User: The target is dihydrofolate reductase from a Betaproteobacteria bacterium.

Target sequence: MTAASVVLVAALARNRVIGLNNDMPWHLPEDLRHFRQITSGHKVVMGRKTFEAILQALGKPLPQRENVVLTRAEGFHHPGCSVVHSLSQALQPSSSHPGPVLVIGGGEIYAQCLPLADALWLTEIDAEFTGDAWFPAFDPAQWQETSRQAHRSASNDLPYAFVEYRRKAGGAS

Starting antibody Fv, numbered sequentially along each chain: VH: QVQLQESGPGLVAPSQSLSITCTVSGFSLTSYGVNWVRQPPGKGLEWLGMIDSDDDKYYNSALKSRLSISKDNSKSQVFLKMNSLHTDDTARYYCARDGFSYIDYWGQGTTVTVSS VL: DIVLTQSPASLSASVGETVTITCRASGNIEIELAWYQQKQGKSPQLLVYYASLLADGVPSRFSGSGSGTQYSLKINSLQPDDFGSYYCQHGQPKFTFGGGTKLEIK

In silico complex, binder last:
Amino acid sequence: MTAASVVLVAALARNRVIGLNNDMPWHLPEDLRHFRQITSGHKVVMGRKTFEAILQALGKPLPQRENVVLTRAEGFHHPGCSVVHSLSQALQPSSSHPGPVLVIGGGEIYAQCLPLADALWLTEIDAEFTGDAWFPAFDPAQWQETSRQAHRSASNDLPYAFVEYRRKAGGAS
Amino acid sequence: QVQLQESGPGLVAPSQSLSITCTVSGFSLTSYGVNWVRQPPGKGLEWLGMIDSDDDKYYNSALKSRLSISKDNSKSQVFLKMNSLHTDDTARYYCARDGFSYIDYWGQGTTVTVSS
Amino acid sequence: DIVLTQSPASLSASVGETVTITCRASGNIEIELAWYQQKQGKSPQLLVYYASLLADGVPSRFSGSGSGTQYSLKINSLQPDDFGSYYCQHGQPKFTFGGGTKLEIK
């Protein structure tokens, strides 16, 4: 089997919340800048609700990225994205955007792609939030932390870290 | 621990309706969809339909006119309704967690017998 | 719609043998294929997804392979717990199952 390098990119609270009412429950502009920096030039894979939230917030798809929407809905289309209906199509390497395929949410899409992911690029927010969407639990026995850069937000003193994990070879699941 | 548990009527008369409840735990219905699958005695598996985390619903084309799937996220319950039952609808009915292109966790199933 | 044809429909084998079950798709399914084991009186359980990835906790003596329209599940060194029924499944956009293969002890 041939697969591209697959990376999940997410910001999550200590209790793994990633969203509330199709929005983030925190204010963290440092993460929005970080997200743009690490995802620009890549193929990004998302669910339909995440794509719609981006359209609502920006008025357009994510610029400088190949936007791919993975959905079961056969009638969904938008000129600013490619629509696919299978994980294999979603995770295929891009001919126009080299490097890893980045999975950017939401919770269902993270959960479906986690078994196929080679790495996790997370923003871990060291606080708990009420939410209605979660990042899937991942087994620390299967994942090795390879980088951690701790910060506090200049705007609200919220503690967070940019963290990279890689999948361990041969781990039990 | 991810668990799914079906609860159904056991015995139903032909031409009546079937209602089965799937109660889930260890995951949220806002994060994962749920599939319905049935298995007639001594026979193979037949997919009935599913409801996803976004409340979109998909049905087996041959059965679509008789099926309705719904859910209550706050109660962690998914509901299957099938109308106009025939004796051929006798089967073990499963609910199962959606993995988009596969099913990763299955309930124990509940047997429904359609007989006069 | 995709139709999956499993063969054989039934198979007898002894503990310690190696067996192969096949699943043929009516069109190219690009490795979007899963395998399930169902022991007598139990629910199905996922063995393999994406044609060749083992589900958590599945022993390495199980292996899946294939591409395009032809797929196989191989079980090396059969154990007593391996006897039961096996189903292939494709899920794009609607799920469909193969007819099943019953693996019986010889």

Model: All structures and effects on binding here are model predictions, not measurements.

User: What does VH G99F do?

Model: This mutant ranks about level with the parent sequence, so it is not kept. In CDR-H3, glycine only grazes target Gln112, while phenylalanine rests against both Gln112 and Ala111. VH Ser28, Thr30 and Tyr32 lose their contacts, which may cancel the gain.

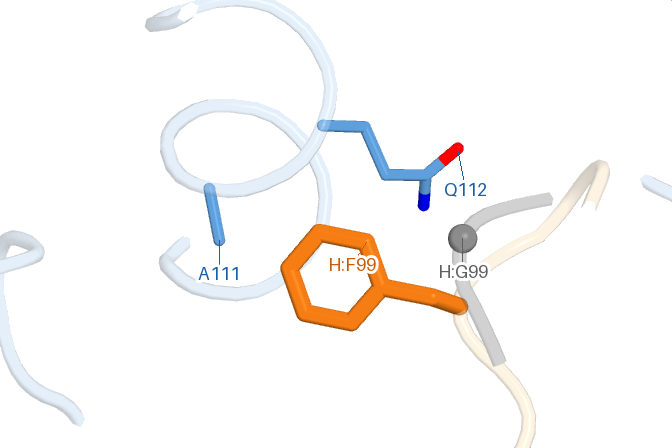
VH G99F beside target Ala111 and Gln112, with the old side chain gray, the new one orange and target residues blue. In every panel, a dashed line is a polar contact in that particular model; only those that persist from model to model count as bonds in the text.

User: And VH Y102F?

Model: The ranking is essentially unchanged, and the parent sequence stays. This CDR-H3 tyrosine just brushes target Pro115, and phenylalanine has no lasting contact, so the hydroxyl seems dispensable. The same CDR-H1 contacts disappear here too.

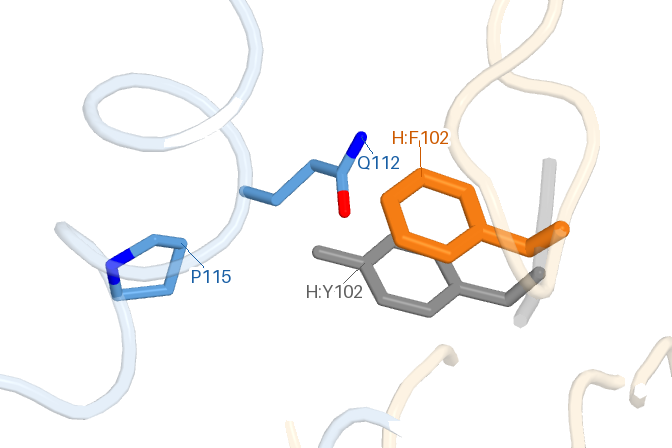
VH Y102F with target Gln112 and Pro115.

User: What about VL E32R with VL D56G?

Model: The mutant is expected to be a far weaker binder, with no reliable placement on the target. VL Glu32 in CDR-L1 hydrogen-bonds to target Ser88 and the backbone of Leu87 and Ser88, a helix start that probably suits an acid better than arginine. VL Asp56 has no stable contact, but neither mutation is isolated.

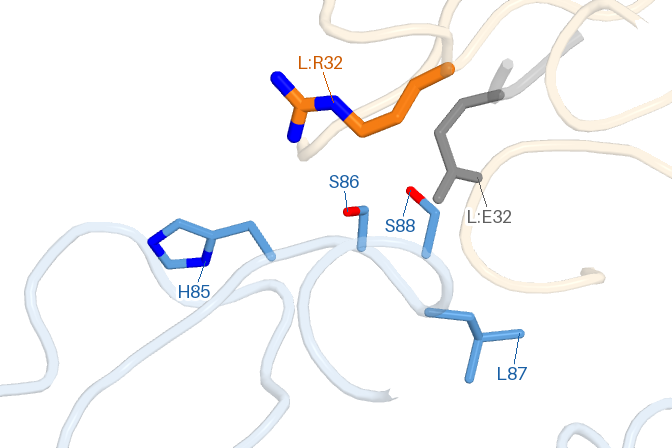
VL E32R with target His85, Ser86, Leu87 and Ser88.

User: How do VH G33N and VH D56R fare together?

Model: They rank far lower, and the complex cannot be modelled with confidence. VH Asp56 in CDR-H2 forms a salt bridge with target Arg48, which arginine could turn into repulsion. VH Gly33 lies by target Glu108, where asparagine may not fit. Either could be responsible.

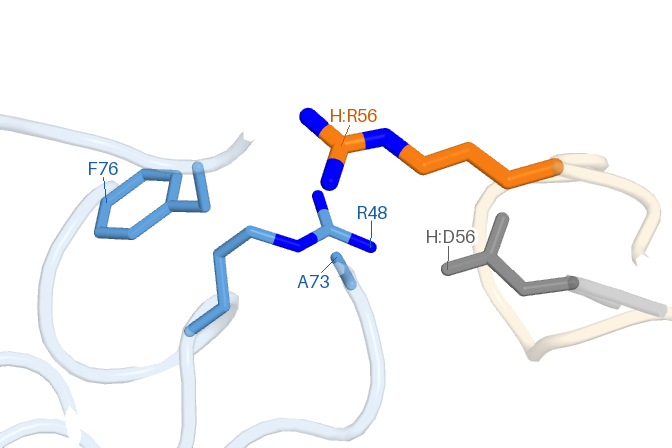
VH D56R with target Arg48, Ala73 and Phe76.

User: What happens with VL P93A?

Model: It is expected to be a stronger binder and becomes the parent sequence. The CDR-L3 proline's backbone hydrogen-bonds to target Arg72. Alanine packs against that arginine instead, while the backbone of VL Gln92 takes up a hydrogen bond to it. VL Glu30 also reaches target Ser88, and VL Tyr50 target Pro115. Removing proline's constraint may let the loop settle better.

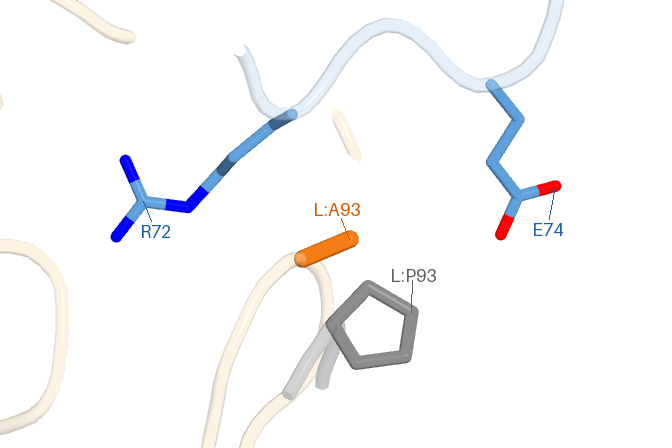
VL P93A with target Arg72 and Glu74.

User: And VH T30Y?

Model: That mutant ranks lower. The CDR-H1 threonine hydrogen-bonds to the backbone of target Asp132, whereas tyrosine only leans on that residue. VH Ser53 gains a backbone hydrogen bond to target Lys49, but the newly gained VL contacts with target Ser88 and Pro115 vanish. A small polar group seems the better fit.

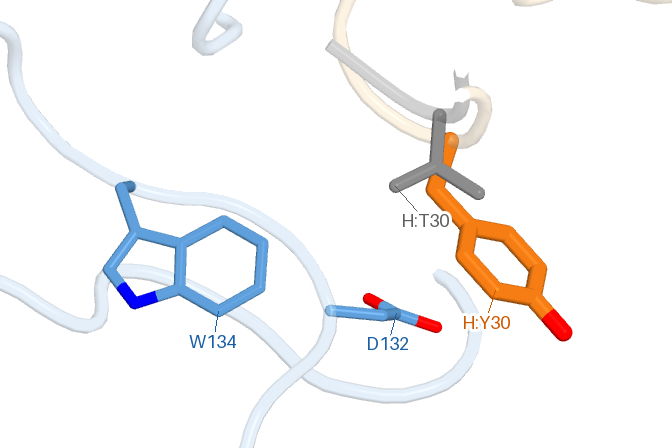
VH T30Y with target Asp132 and Trp134.

User: What does VH Y58E do?

Model: A weaker binder is expected. The CDR-H2 tyrosine lies against target Arg72 and Ala73 and hydrogen-bonds to the latter's backbone. Glutamate shifts to target Glu74, bonding to its backbone but bringing like charges together. Despite gains elsewhere, VH Phe100 and VL Ala93 each lose an interaction with target Arg72, probably adding to the cost.

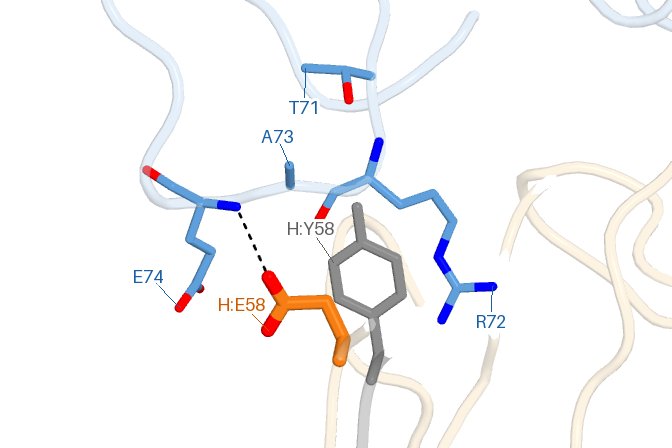
VH Y58E with target Thr71, Arg72, Ala73 and Glu74.

User: How about VL Y50L?

Model: It ranks lower than the parent sequence. In CDR-L2, leucine keeps tyrosine's contacts with target Leu87 and Leu116, but loses Pro115 and the hydrogen bond to the Gln112 backbone. This hydrophobic patch appears to reward both the broad ring and its hydroxyl.

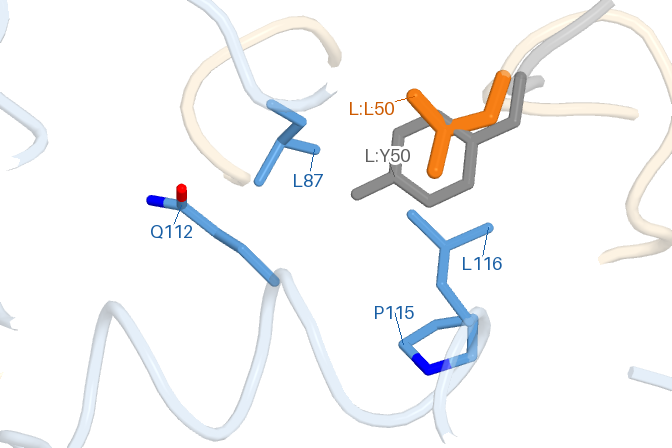
VL Y50L with target Leu87, Gln112, Pro115 and Leu116.

User: And VL Q92E?

Model: This is expected to be a weaker binder. Its own contacts do not explain why: both residues touch target His85 and Ser86 and bond to Arg72 through the CDR-L3 backbone. The cost may be indirect, as VH Tyr58 loses its hydrogen bond to target Ala73 and VL Tyr50 leaves target Pro115.

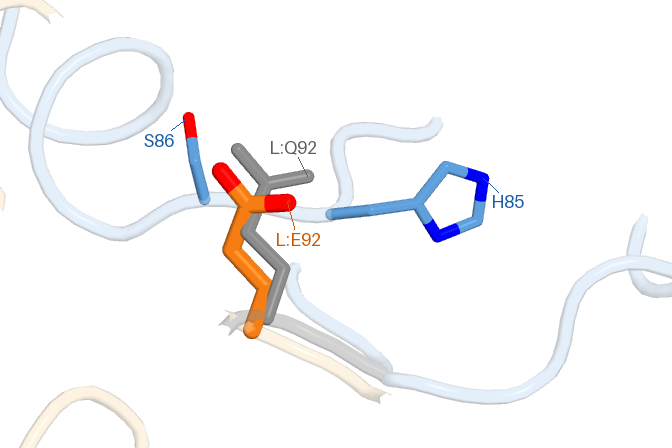
VL Q92E with target His85 and Ser86.

User: What happens with VH Y32G?

Model: The mutant ranks far higher and becomes the parent sequence, carrying VL P93A along. The CDR-H1 tyrosine packs against target Ala111, whereas glycine makes a backbone hydrogen bond to target Glu108. Removing the side chain plausibly gives the main chain the room or flexibility to approach this helix.

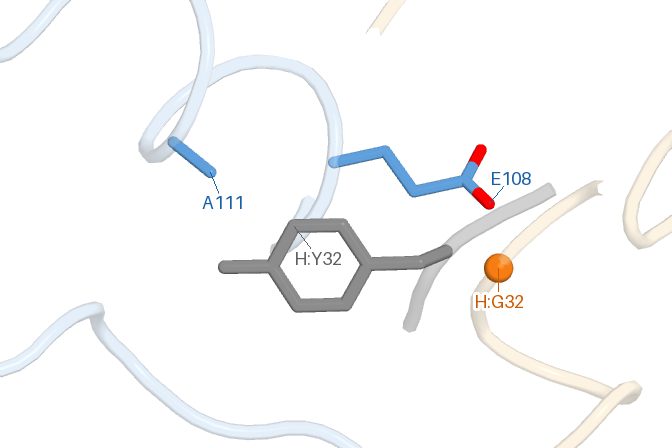
VH Y32G with target Glu108 and Ala111.

User: What about VH G32D?

Model: Aspartate ranks lower, so glycine stays. The backbone hydrogen bond to target Glu108 disappears with no stable contact to replace it, and VH Phe100 loses touch with target Thr71. The added side chain may obstruct the approach, and its charge may repel the glutamate.

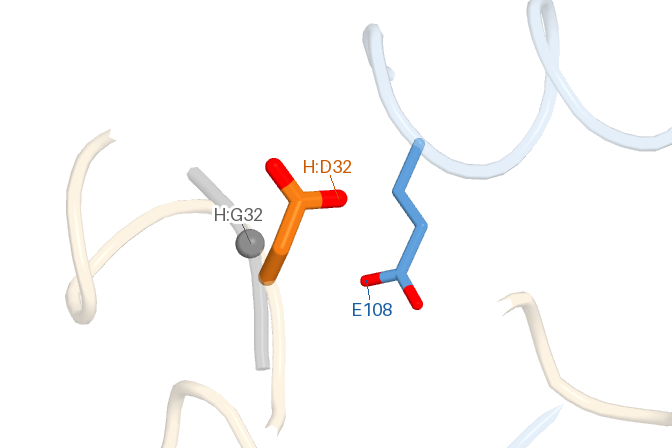
VH G32D with target Glu108.

User: How does VL E32Y with VL Y50L fare?

Model: The pair is expected to give a much weaker binder. VL Tyr32 keeps glutamate's hydrogen bonds and adds packing along target Ser86, Leu87 and Ser88, but VL Leu50 retains only target Leu116. VL Y50L alone ranks lower in an earlier parent sequence, so it probably contributes. The share of VL E32Y is uncertain.

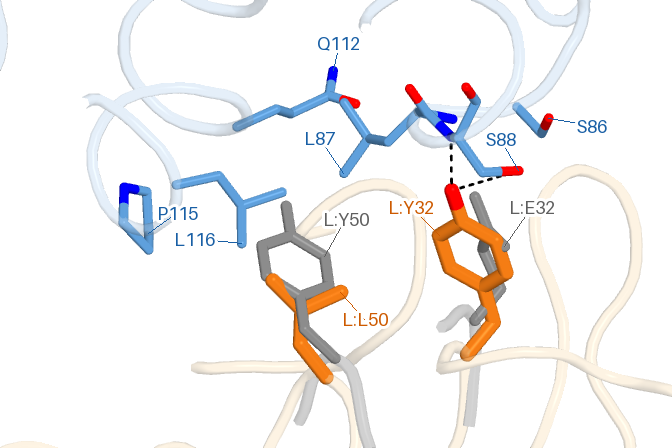
VL E32Y and VL Y50L with target Ser86, Leu87, Ser88, Gln112, Pro115 and Leu116.

User: And VH F100E with VL I31V?

Model: This mutant ranks far lower, and its position on the target is uncertain. VH Phe100 in CDR-H3 nestles among target Leu70, Thr71, Arg72 and Gln112, where swapping a ring for a charge is probably costly. VL Ile31 only skims the target, though its mutation cannot be ruled out as a cause.

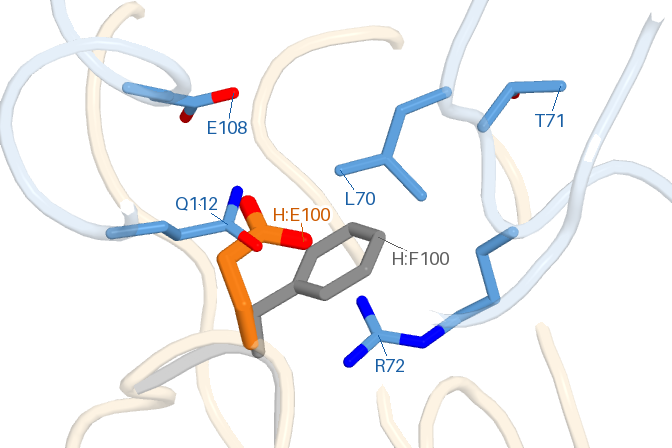
VH F100E, laid onto the parent sequence's pose, with target Leu70, Thr71, Arg72, Glu108 and Gln112.

User: What do VH I103F and VL E30G do together?

Model: They are expected to make a stronger binder, and both enter the parent sequence. Neither residue at VH 103 holds a target contact, while glycine at VL 30 gives up most of glutamate's contact with target Ser88. Some VH packing is lost too, so the contacts do not explain the gain, and neither mutation can be credited alone.

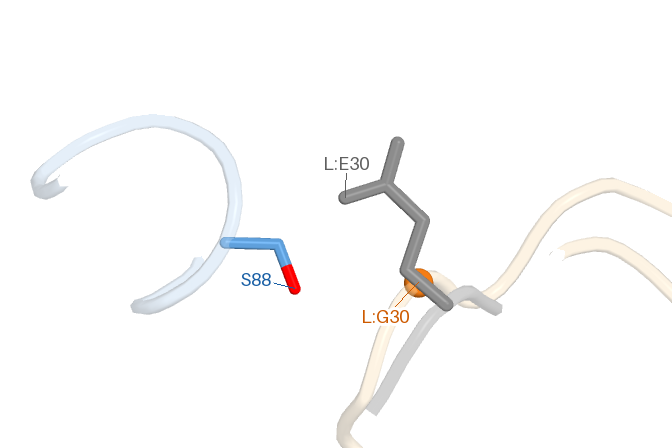
VL E30G with target Ser88.

User: How about VL G30F?

Model: It ranks far lower. Phenylalanine restores packing against target Ser88, and some VH packing returns, but neighboring VL Ile31 loses its backbone hydrogen bond to that serine. Glycine may permit a CDR-L1 shape that a bulky residue disrupts.

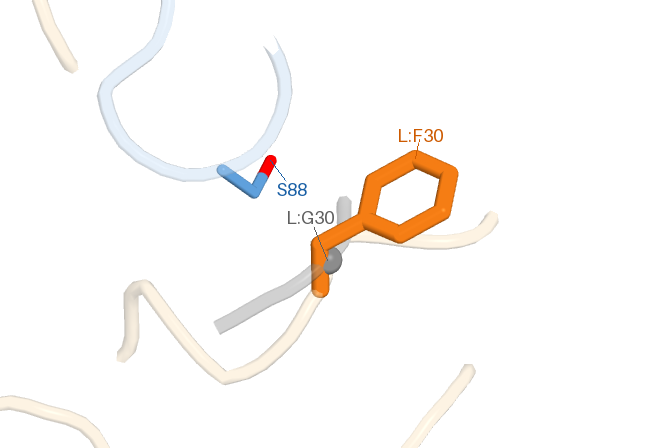
VL G30F with target Ser88.

User: What does VH F100D do?

Model: The expectation is a weaker binder. Aspartate keeps the backbone hydrogen bond to target Arg72 and the contact with Gln112, and adds a salt bridge to Arg72. However, the ring's packing against target Arg72 and Glu108 is gone, and the charge pair apparently cannot repay that loss.

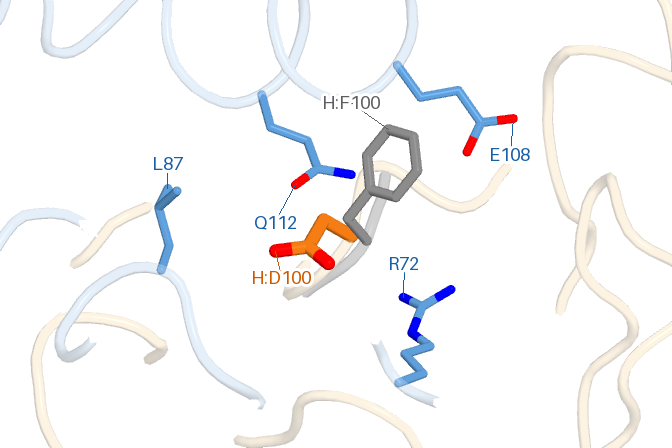
VH F100D with target Arg72, Leu87, Glu108 and Gln112.

User: And VH D52Y?

Model: This one ranks lower. The CDR-H2 aspartate hardly reaches target Arg72, whereas tyrosine packs against Arg72 and Glu108 and hydrogen-bonds to the latter. Meanwhile, VH Asp54 loses its salt bridge to target Lys49, and VL Glu32 its hydrogen bonds to target Ser88. The extra bulk may shift the antibody away from more valuable interactions.

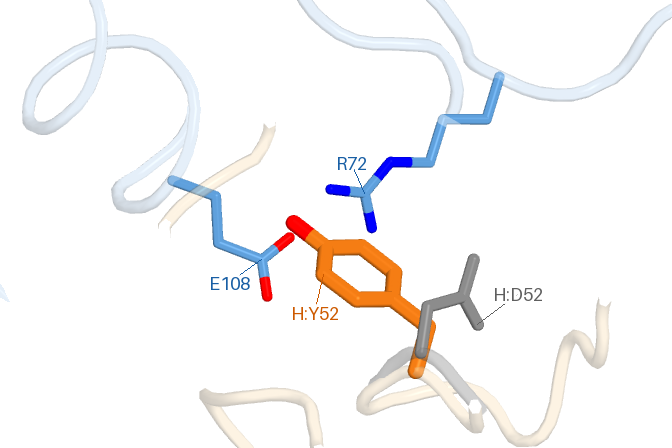
VH D52Y with target Arg72 and Glu108.

User: Which design ranks highest overall?

Model: The one carrying VH Y32G, VH I103F, VL E30G and VL P93A. It is expected to be a far stronger binder than the starting antibody, and its interface is predicted with confidence.

Its sequence: VH: QVQLQESGPGLVAPSQSLSITCTVSGFSLTSGGVNWVRQPPGKGLEWLGMIDSDDDKYYNSALKSRLSISKDNSKSQVFLKMNSLHTDDTARYYCARDGFSYFDYWGQGTTVTVSS VL: DIVLTQSPASLSASVGETVTITCRASGNIGIELAWYQQKQGKSPQLLVYYASLLADGVPSRFSGSGSGTQYSLKINSLQPDDFGSYYCQHGQAKFTFGGGTKLEIK

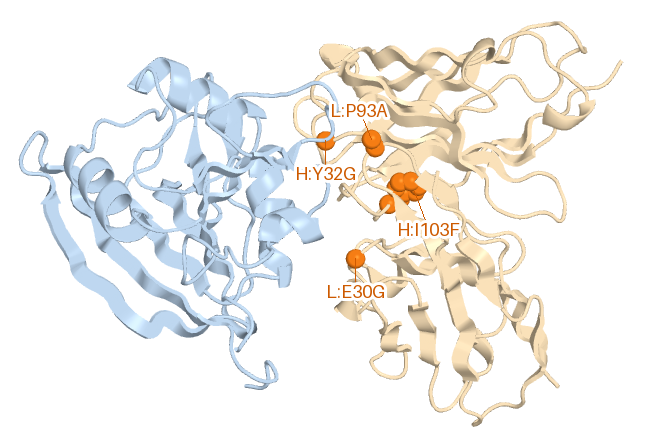
The final complex, with the target pale blue, the antibody pale orange and side chains that differ from the start as orange spheres.

User: What does this target want from a binder?

Model: The predictions favor surrounding target Arg72 with aromatic rings at VH 58 and VH 100, a salt bridge from VH Asp98, the backbone of VL Gln92 and a small VL Ala93. VH Asp54 supplies an acid for target Arg48 and Lys49, and VH Ser53 a hydrogen bond for target Glu108.

On the hydrophobic patch of target Leu87, Pro115 and Leu116, they favor tyrosine at VL 50, supported by VL Ile31, Tyr49 and Leu53. Beside it, VL Glu32 provides hydrogen bonds to target Leu87 and Ser88. Glycine is preferred at VH 32 and, less certainly, at VL 30.

They disfavor replacing the rings around target Arg72 with acids, adding an acid at VH 32 or VL 92, and placing bulky rings at VH 30, VH 52 or VL 30. Reversing the charge of VL Glu32 or VH Asp56 also looks risky, though that evidence comes only from paired mutations. Extra packing tends not to pay here when it costs existing hydrogen bonds or salt bridges.